Interviewer: The target is the type IV secretion protein Rhs from Acetobacteraceae.

Target sequence: MRELTGGEIRLAYGLFGDSLDYAAIRIHDRGYARLDAMGDMSFGGHIYLPHRHQPDFSVAPLAAQRLFIHEMVHVWQHQNRVLDLARAALRAWVGHGFRYADAYRFRLAVGRDLLDYGLEQQPAIIEEYFLRQRGGLPMGRCLNDDHEVAALLDEVLGRFLQDPGYARGRVHARRSRPAQLASDRNVAPTRRSPNANGAPTRSMA

Starting minibinder sequence: MAEELKEALRNSKDPAKAMLRVLEILERYERSGELSPSSGSDASAIGLFLVRAFAKSGGNLEVLLEVIERMFAD

Structure prediction before any mutation:
Amino acid sequence: MRELTGGEIRLAYGLFGDSLDYAAIRIHDRGYARLDAMGDMSFGGHIYLPHRHQPDFSVAPLAAQRLFIHEMVHVWQHQNRVLDLARAALRAWVGHGFRYADAYRFRLAVGRDLLDYGLEQQPAIIEEYFLRQRGGLPMGRCLNDDHEVAALLDEVLGRFLQDPGYARGRVHARRSRPAQLASDRNVAPTRRSPNANGAPTRSMA
Amino acid sequence: MAEELKEALRNSKDPAKAMLRVLEILERYERSGELSPSSGSDASAIGLFLVRAFAKSGGNLEVLLEVIERMFAD
């Protein structure tokens, strides 16, 4: 178990600002209760990486930094009470026909906010933004045409980027917008994920 | 608490309903002050870990019962 490095804090601060208590965060190189077979995941505001632990993500390859950002979004969801995490995870699992990897796919839209998206969609959207800021290749989870993604990310992430603490004490899973009513219950059709990366041992949550 | 959680799982044939019942039990123990936090854990955090463990195992009841036993062995 370790604290975040100074480099890791600086990397995360660009996204989460003062919305996190960075000193309270712990990264473990073992699973919770030594349950390594349960894979990489965030739990109780801590990050458990029995498989993909790095001593300092700030100097790791971009793919590893993306994993770190993903888990930090779950820490953010926990510390800011963004979602009822347990029920959101259960809904995602059941709602995707027990194909949890499909829960990561998303469609950005004008008038939507990060909090309108589900438990695994929120980190997937933030990862897309992070990769684009760093010149990385997309993960294949975004359903939008590539040419519109940058502007839509600015739209959807506008409030988060301005004040990442804006969600405090709110419970959001998904919501309908007045302008688009009929498709709102399962907003993004999560058809097929190109997938594959880390489904078995990755923190899919 | 552990025995109640395990009983809820054994009594259901529907994994989603069983897991929802487990979340309700955790929340009840938290409200009564009988849920001890660990690693910053509360009912939501413990519930999230259990849901993810259950999903990861493909809804394998024996895996989840073992996880509960190891988490609450004391």
């Amino acid at each position: 178990m370790r604290e975040l490095t100074g480099g890791e804090i600086r990397l995360a601060y660009g996204l989460f600002g003062d919305s996190l208590d960075y000193a309270a965060i712990r990264i473990h190189d073992r699973g919770y209760a030594r349950l390594d077979a349960m894979g990489d995941m965030s739990f109780g505001g801590h990050i458990y990486l029995p498989h993909r632990h790095q001593p300092d993500f700030s100097v790791a390859p971009l793919a590893a930094q993306r994993l770190f950002i993903h888990e930090m979004v779950h820490v953010w969801q926990h510390q800011n009470r963004v979602l009822d995490l347990a029920r959101a995870a259960l809904r995602a699992w059941v709602g995707h026909g027990f194909r949890y990897a499909d829960a990561y796919r998303f469609r950005l839209a004008v008038g939507r906010d990060l909090l309108d998206y589900g438990l695994e969609q929120q980190p997937a959207i933030i990862e897309e933004y992070f990769l684009r800021q760093r010149g990385g290749l997309p993960m294949g989870r975004c359903l939008n045409d590539d040419h519109e993604v940058a502007a839509l990310l600015d739209e959807v992430l506008g409030r988060f980027l301005q004040d990442p603490g804006y969600a405090r004490g709110r419970v959001h899973a998904r919501r309908s917008r007045p302008a688009q009513l009929a498709s709102d219950r399962n907003v993004a059709p999560t058809r097929r994920s190109p997938n594959a990366n880390g489904a078995p041992t990755r923190s899919m949550a | 608490m552990a025995e109640e959680l395990k009983e809820a799982l054994r009594n259901s044939k529907d994994p989603a309903k069983a897991m929802l019942r487990v979340l309700e039990i955790l929340e009840r123990y938290e409200r009564s002050g009988e849920l001890s936090p660990s690693s910053g854990s509360d009912a939501s955090a413990i519930g999230l870990f259990l849901v993810r463990a259950f999903a990861k195992s493909g809804g394998n009841l024996e895996v989840l019962l073992e996880v509960i036993e190891r988490m609450f062995a004391d």

Designer: All structures and outcomes here come from a prediction model rather than measurement, and real binding may differ.

Interviewer: What happens with S39H and A45L in the binder?

Designer: Predicted binding is reduced relative to the starting design, which remains the reference. In a binder loop, H39 rests against the target's Y32, which serine only grazed. In helix 3, L45 likewise makes fuller contact with target F43, G44 and H78. Larger side chains add contact without improving the design, and the contacts don't explain why.

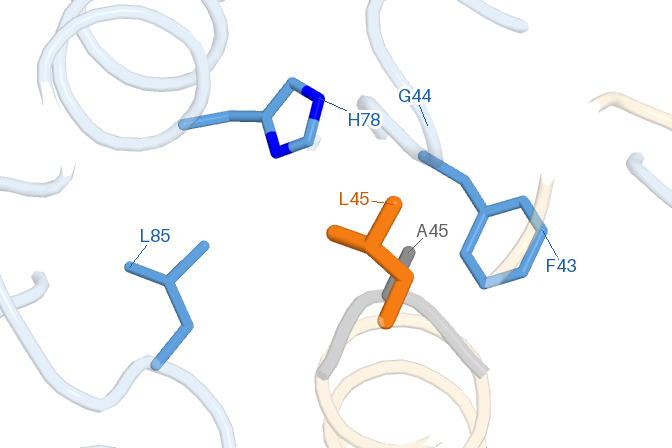
A45L beside target F43, G44, H78 and L85, with the old side chain gray, the new one orange and target residues blue. In every panel, a dashed line is a polar contact in that particular model; the text follows the consensus of the predictions, so the two can differ.

Interviewer: How about M19E in helix 2 with I46L in helix 3?

Designer: This variant is inferior by the score. M19 lay against target L90, whereas E19 only brushes target V94 and F98. L46 sits more closely against target F43, but the binder shifts and its F54 leaves target W93. A charge probably suits that greasy surface poorly, though the two edits aren't separated.

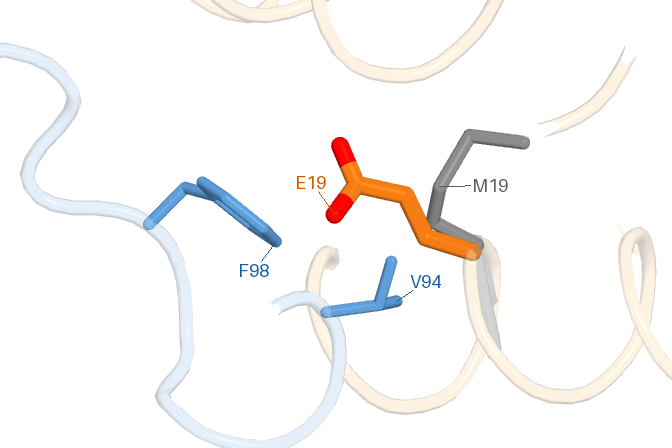
M19E near target V94 and F98, with the old binder overlaid on the new pose.

Interviewer: And P15L, S41D, I46A and F49Y together?

Designer: Predicted affinity decreases. F49, in helix 3, nestled among target Y32, L35, M41 and F43. Tyrosine hydrogen-bonds to the Y32 backbone but gives up L35. The binder's D41 also bonds to Y32, while its L15 and A46 lose the light contacts those positions had. The new polar bonds may not repay the lost hydrophobic contact.

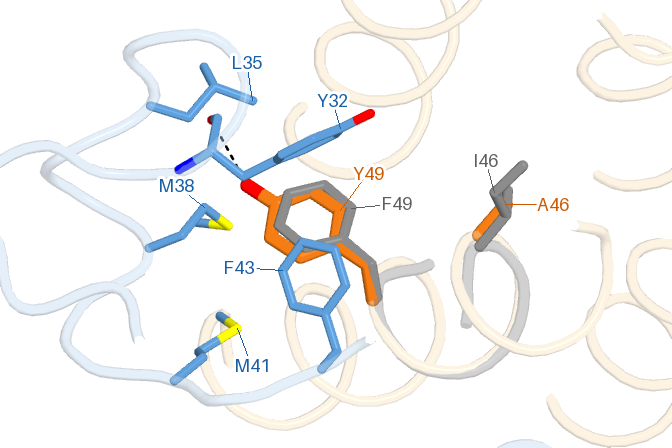
F49Y and I46A with target Y32, L35, M38, M41 and F43.

Interviewer: What do S39R, G40S, F49A and R52K do?

Designer: They are predicted to be damaging. Alanine at 49 keeps only F43 of its target partners. K52, also in helix 3, preserves arginine's hydrogen bond to target H74 and salt bridge to E120, but loses the S42 backbone bond and the contact with M41. The binder's loop residues R39 and S40 find no stable partner, and the pose moves. I suspect the trimmed side chains at 49 and 52 leave the site underfilled.

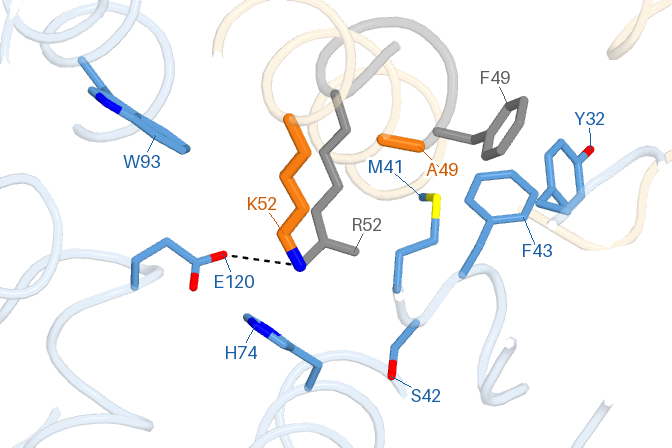
R52K and F49A with target Y32, M41, S42, F43, H74, W93 and E120.

Interviewer: Suppose the edits are F49R and A55V.

Designer: Predicted binding is much weaker. The model cannot place this variant reliably, so there are no new contacts to read. Arginine would bring a charge into the hydrophobic patch around F49, and valine could crowd target W93, where A55 sat. Either might be responsible.

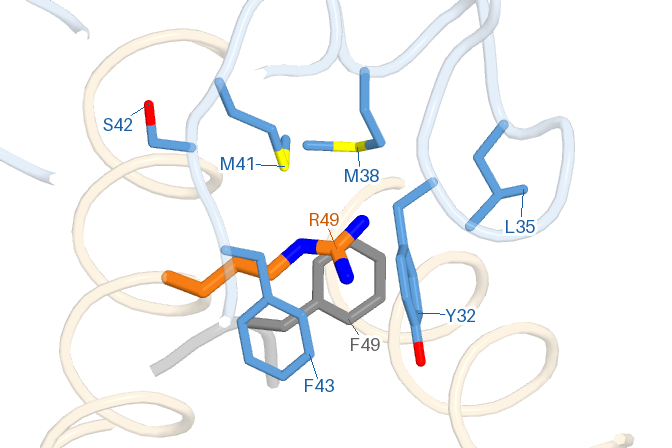
F49R with target Y32, L35, M38, M41, S42 and F43.

Interviewer: What about S44D alone?

Designer: Predicted affinity increases greatly, and this becomes the reference. Serine, early in helix 3, hardly reached target L85 and A86. Aspartate hydrogen-bonds to the backbone of both and also touches L85 and R174. Those two backbone partners begin a target helix, where free amide groups tend to welcome a negative charge, so D44 probably caps it. As the only edit, it earns the credit.

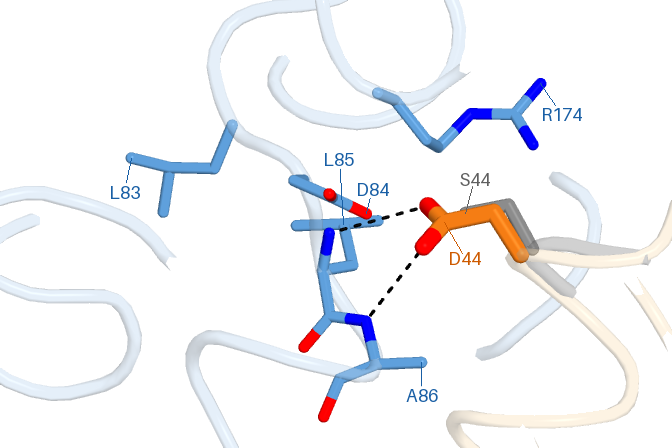
S44D with target L83, D84, L85, A86 and R174.

Interviewer: With D44 in place, how do L20E and P37S fare?

Designer: They are predicted to be tolerated, with essentially no change, so the reference stays. In helix 2, E20 only skims target L90, which leucine pressed against. Binder position 37, in a loop, has no lasting target contact either way. That suggests L20's contact is dispensable.

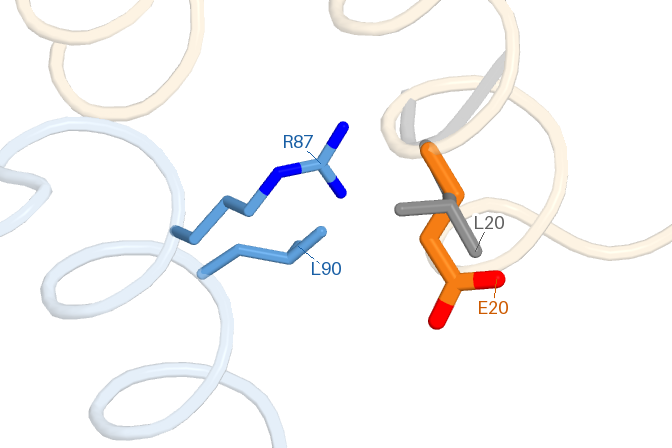
L20E with target R87 and L90.

Interviewer: And R70H, in helix 4?

Designer: Predicted binding is weaker. Histidine keeps arginine's contact with target L35 and adds A33, but the binder moves. Its M19 and L20 leave target L90, with M19 settling on V94 and F98. The local contacts don't explain the loss, so the cost may lie in that displacement.

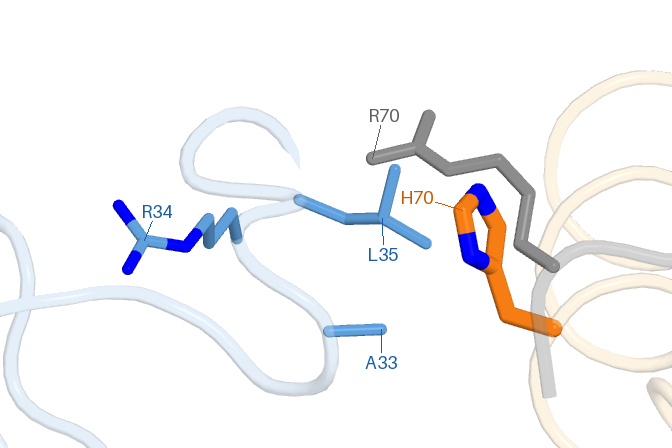
R70H with target A33, R34 and L35.

Interviewer: What comes of E27A, A45Q, L48F and A53K?

Designer: The variant is far inferior by the score. A27, in helix 2, cannot keep the salt bridge to target R87. In helix 3, Q45 hydrogen-bonds to target H78, and K53 to the backbone of A37 and M38. F48 trades leucine's target partners F43, L85 and A86 for a set including H74, L119 and E120. The pose shifts, pulling the binder's M19 and L20 off target L90. The new bonds evidently don't compensate, but no single edit can be blamed.

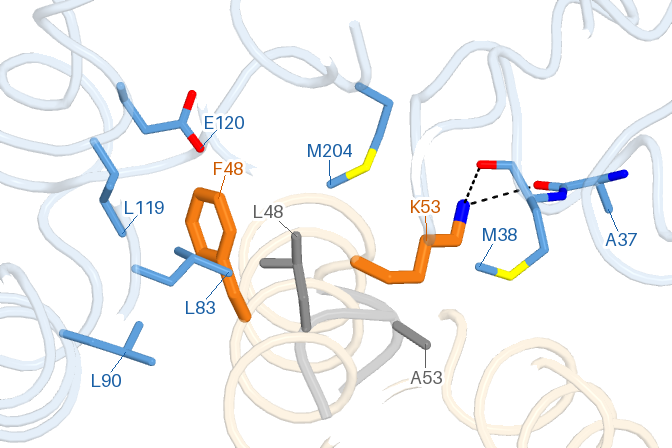
L48F and A53K with target residues including A37, M38, L83, L90, L119 and E120.

Interviewer: How does E30Y with K56L turn out?

Designer: Predicted affinity decreases sharply. E30, in helix 2, had a salt bridge to target R175, while tyrosine merely grazes R81. In helix 3, L56 swaps lysine's contact with target M38 for M41 and A205. The binder shifts, and although D44 gains a salt bridge to target R81, it loses its backbone bond to L85. Disturbing that cap may be part of the cost.

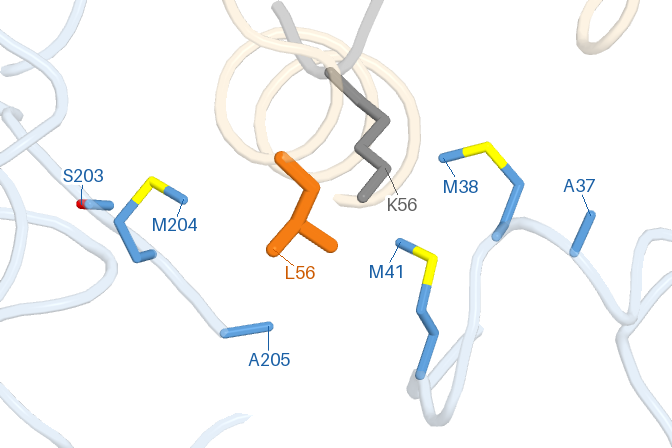
K56L with target A37, M38, M41, S203, M204 and A205.

Interviewer: Take D44E, L48S, F49G and V51T, all in helix 3.

Designer: Together they are predicted to be very damaging. The longer E44 keeps the backbone bond to target L85, loses the one to A86 and lies near the like-charged D84. S48 loses target F43, and G49 barely reaches the patch phenylalanine filled. T51 still meets target A89 and L90, but is more polar than valine. Stripping so much hydrophobic surface probably hurts, and glycine may loosen the helix too.

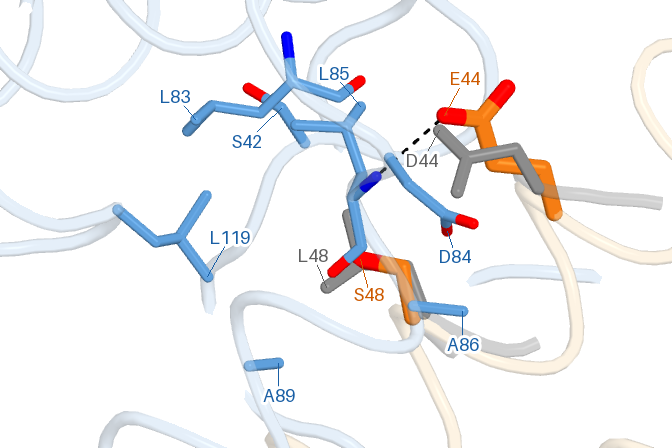
D44E and L48S with target residues including L83, D84, L85 and A86.

Interviewer: What about P15A, L20I, R31I and A55Q?

Designer: Predicted binding is greatly reduced. Q55 lies against target Y100, where alanine lay against W93, and I20 moves from target L90 to R91 and V94. The binder's A15 and I31 make no consistent contact. In the altered pose, D44 again loses its bond to target L85. Position 55 may have little spare room, although this variant doesn't isolate it.

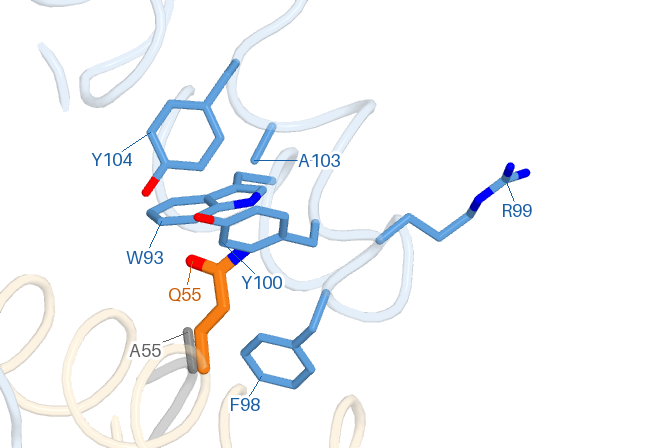
A55Q near target W93, F98 and Y100, with the old binder overlaid on the new pose.

Interviewer: And the hydrophobic swaps L48V and F49M?

Designer: Predicted binding is weaker. V48 keeps target L85 and A86 and exchanges F43 for L119. M49 holds target Y32, M41 and F43 and exchanges L35 for M38. The contacts look comparable and give no clear reason, though a flexible methionine may fit less snugly than a flat ring.

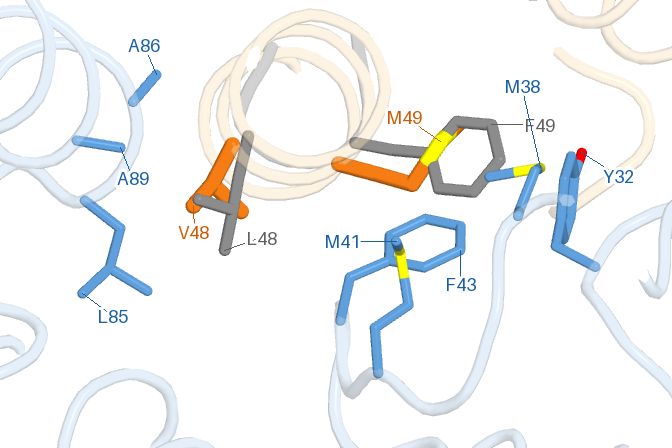
F49M and L48V with target Y32, M38, M41, F43, L85, A86 and A89.

Interviewer: What follows from F49S with V51I?

Designer: A large decrease in predicted affinity. Serine retains only target F43, abandoning Y32, L35 and M41. I51 keeps target L90 and reaches W93 in place of A89. The binder moves and D44 comes away from target L85. Vacating the aromatic site is a plausible cause.

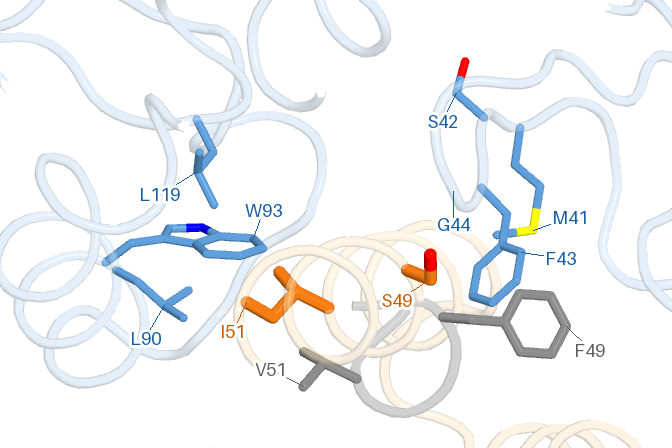
F49S and V51I with target residues including M41, F43, L90 and W93.

Interviewer: How do L23I, S32E, I46R and L48H do?

Designer: This variant is superior by the score and becomes the reference. H48 leaves leucine's partners, hydrogen-bonds to target H74 and Q77, and touches L119. R46 lies against target F43, where isoleucine had no stable contact. I23, in helix 2, makes lighter contact than leucine did, and the binder's E32 makes none. The pose shifts, pairing the binder's R52 with target E71 and breaking both of D44's backbone bonds. The new contacts may outweigh that loss, but the credit belongs to the set.

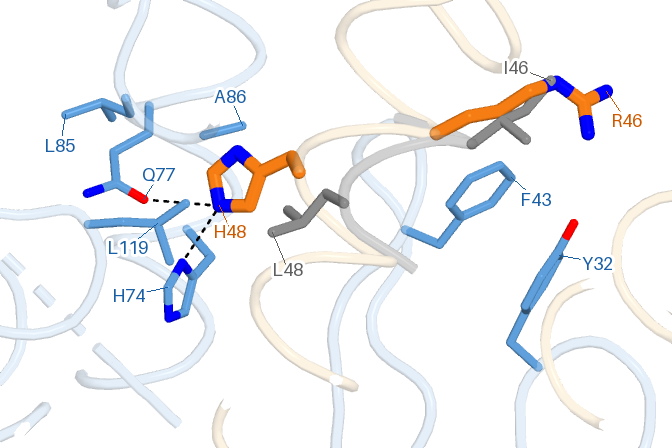
L48H and I46R with target residues including F43, H74, Q77 and L119.

Interviewer: From there, what about D42N and H48F?

Designer: Predicted binding is improved, so both are kept. In the binder's loop, N42 gives up a salt bridge to target R81 and just brushes H78. F48 replaces histidine's hydrogen bonds with packing against target H74, L85, A89 and L119. The pose adjusts again: I23 settles onto target A86, R87 and L90, and D44 has both backbone bonds back. The ring plausibly suits this largely hydrophobic pocket. However, F48 also appeared in a much poorer variant, so its value may depend on the accompanying edits.

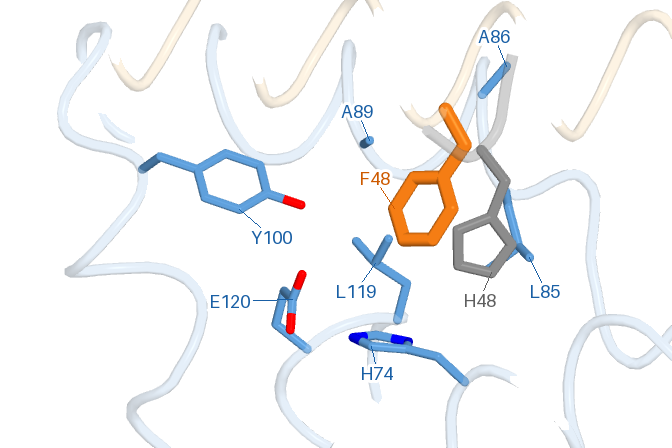
H48F with target residues including H74, L85, A89 and L119.

Interviewer: Which design comes out best overall?

Designer: That one, which is far superior to the start by the score and has a confidently predicted interface. It carries L23I, S32E, D42N, S44D, I46R and L48F.

Final sequence: MAEELKEALRNSKDPAKAMLRVIEILERYEREGELSPSSGSNADARGFFLVRAFAKSGGNLEVLLEVIERMFAD

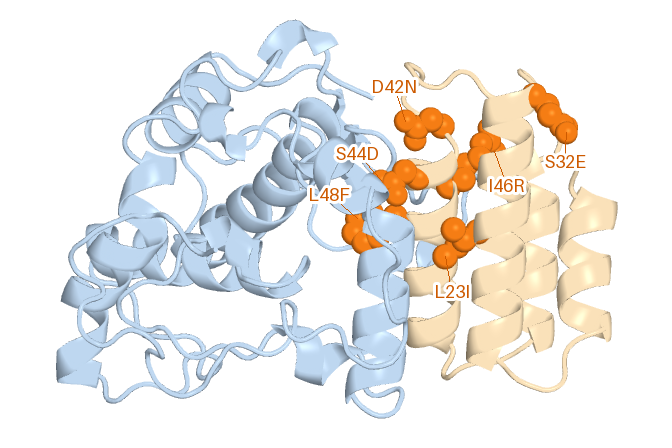
The whole final complex, with the target pale blue, the binder pale orange and side chains that differ from the start as orange spheres.

Interviewer: So what does this target want from a binder?

Designer: The predictions favor an interface centered on binder helix 3. The clearest gain is aspartate at 44, bonding to the backbone of target L85 and A86. Phenylalanine at 49 covers target Y32, L35, M38, M41 and F43, and every variant replacing it fares worse, though always alongside other edits. The best design also has an aromatic ring at 48 against target L85, A89 and L119, and arginine at 46 against F43.

Around these, it keeps V51 against target A89 and L90, R52 at the S42 backbone, and F54 and a small A55 against W93. Helix 2 supplies hydrophobic M19 and I23 for target L90 and acidic E27 for R87, while helix 4 rests R70 on L35.

The predictions argue against small or charged residues at 49 and against histidine at 70. More tentatively, they discourage charge at 19, bulk at 55 and the loss of the acids at 27 and 30. Extra contacts alone are a poor guide, since several variants gain them and still have weaker predicted binding.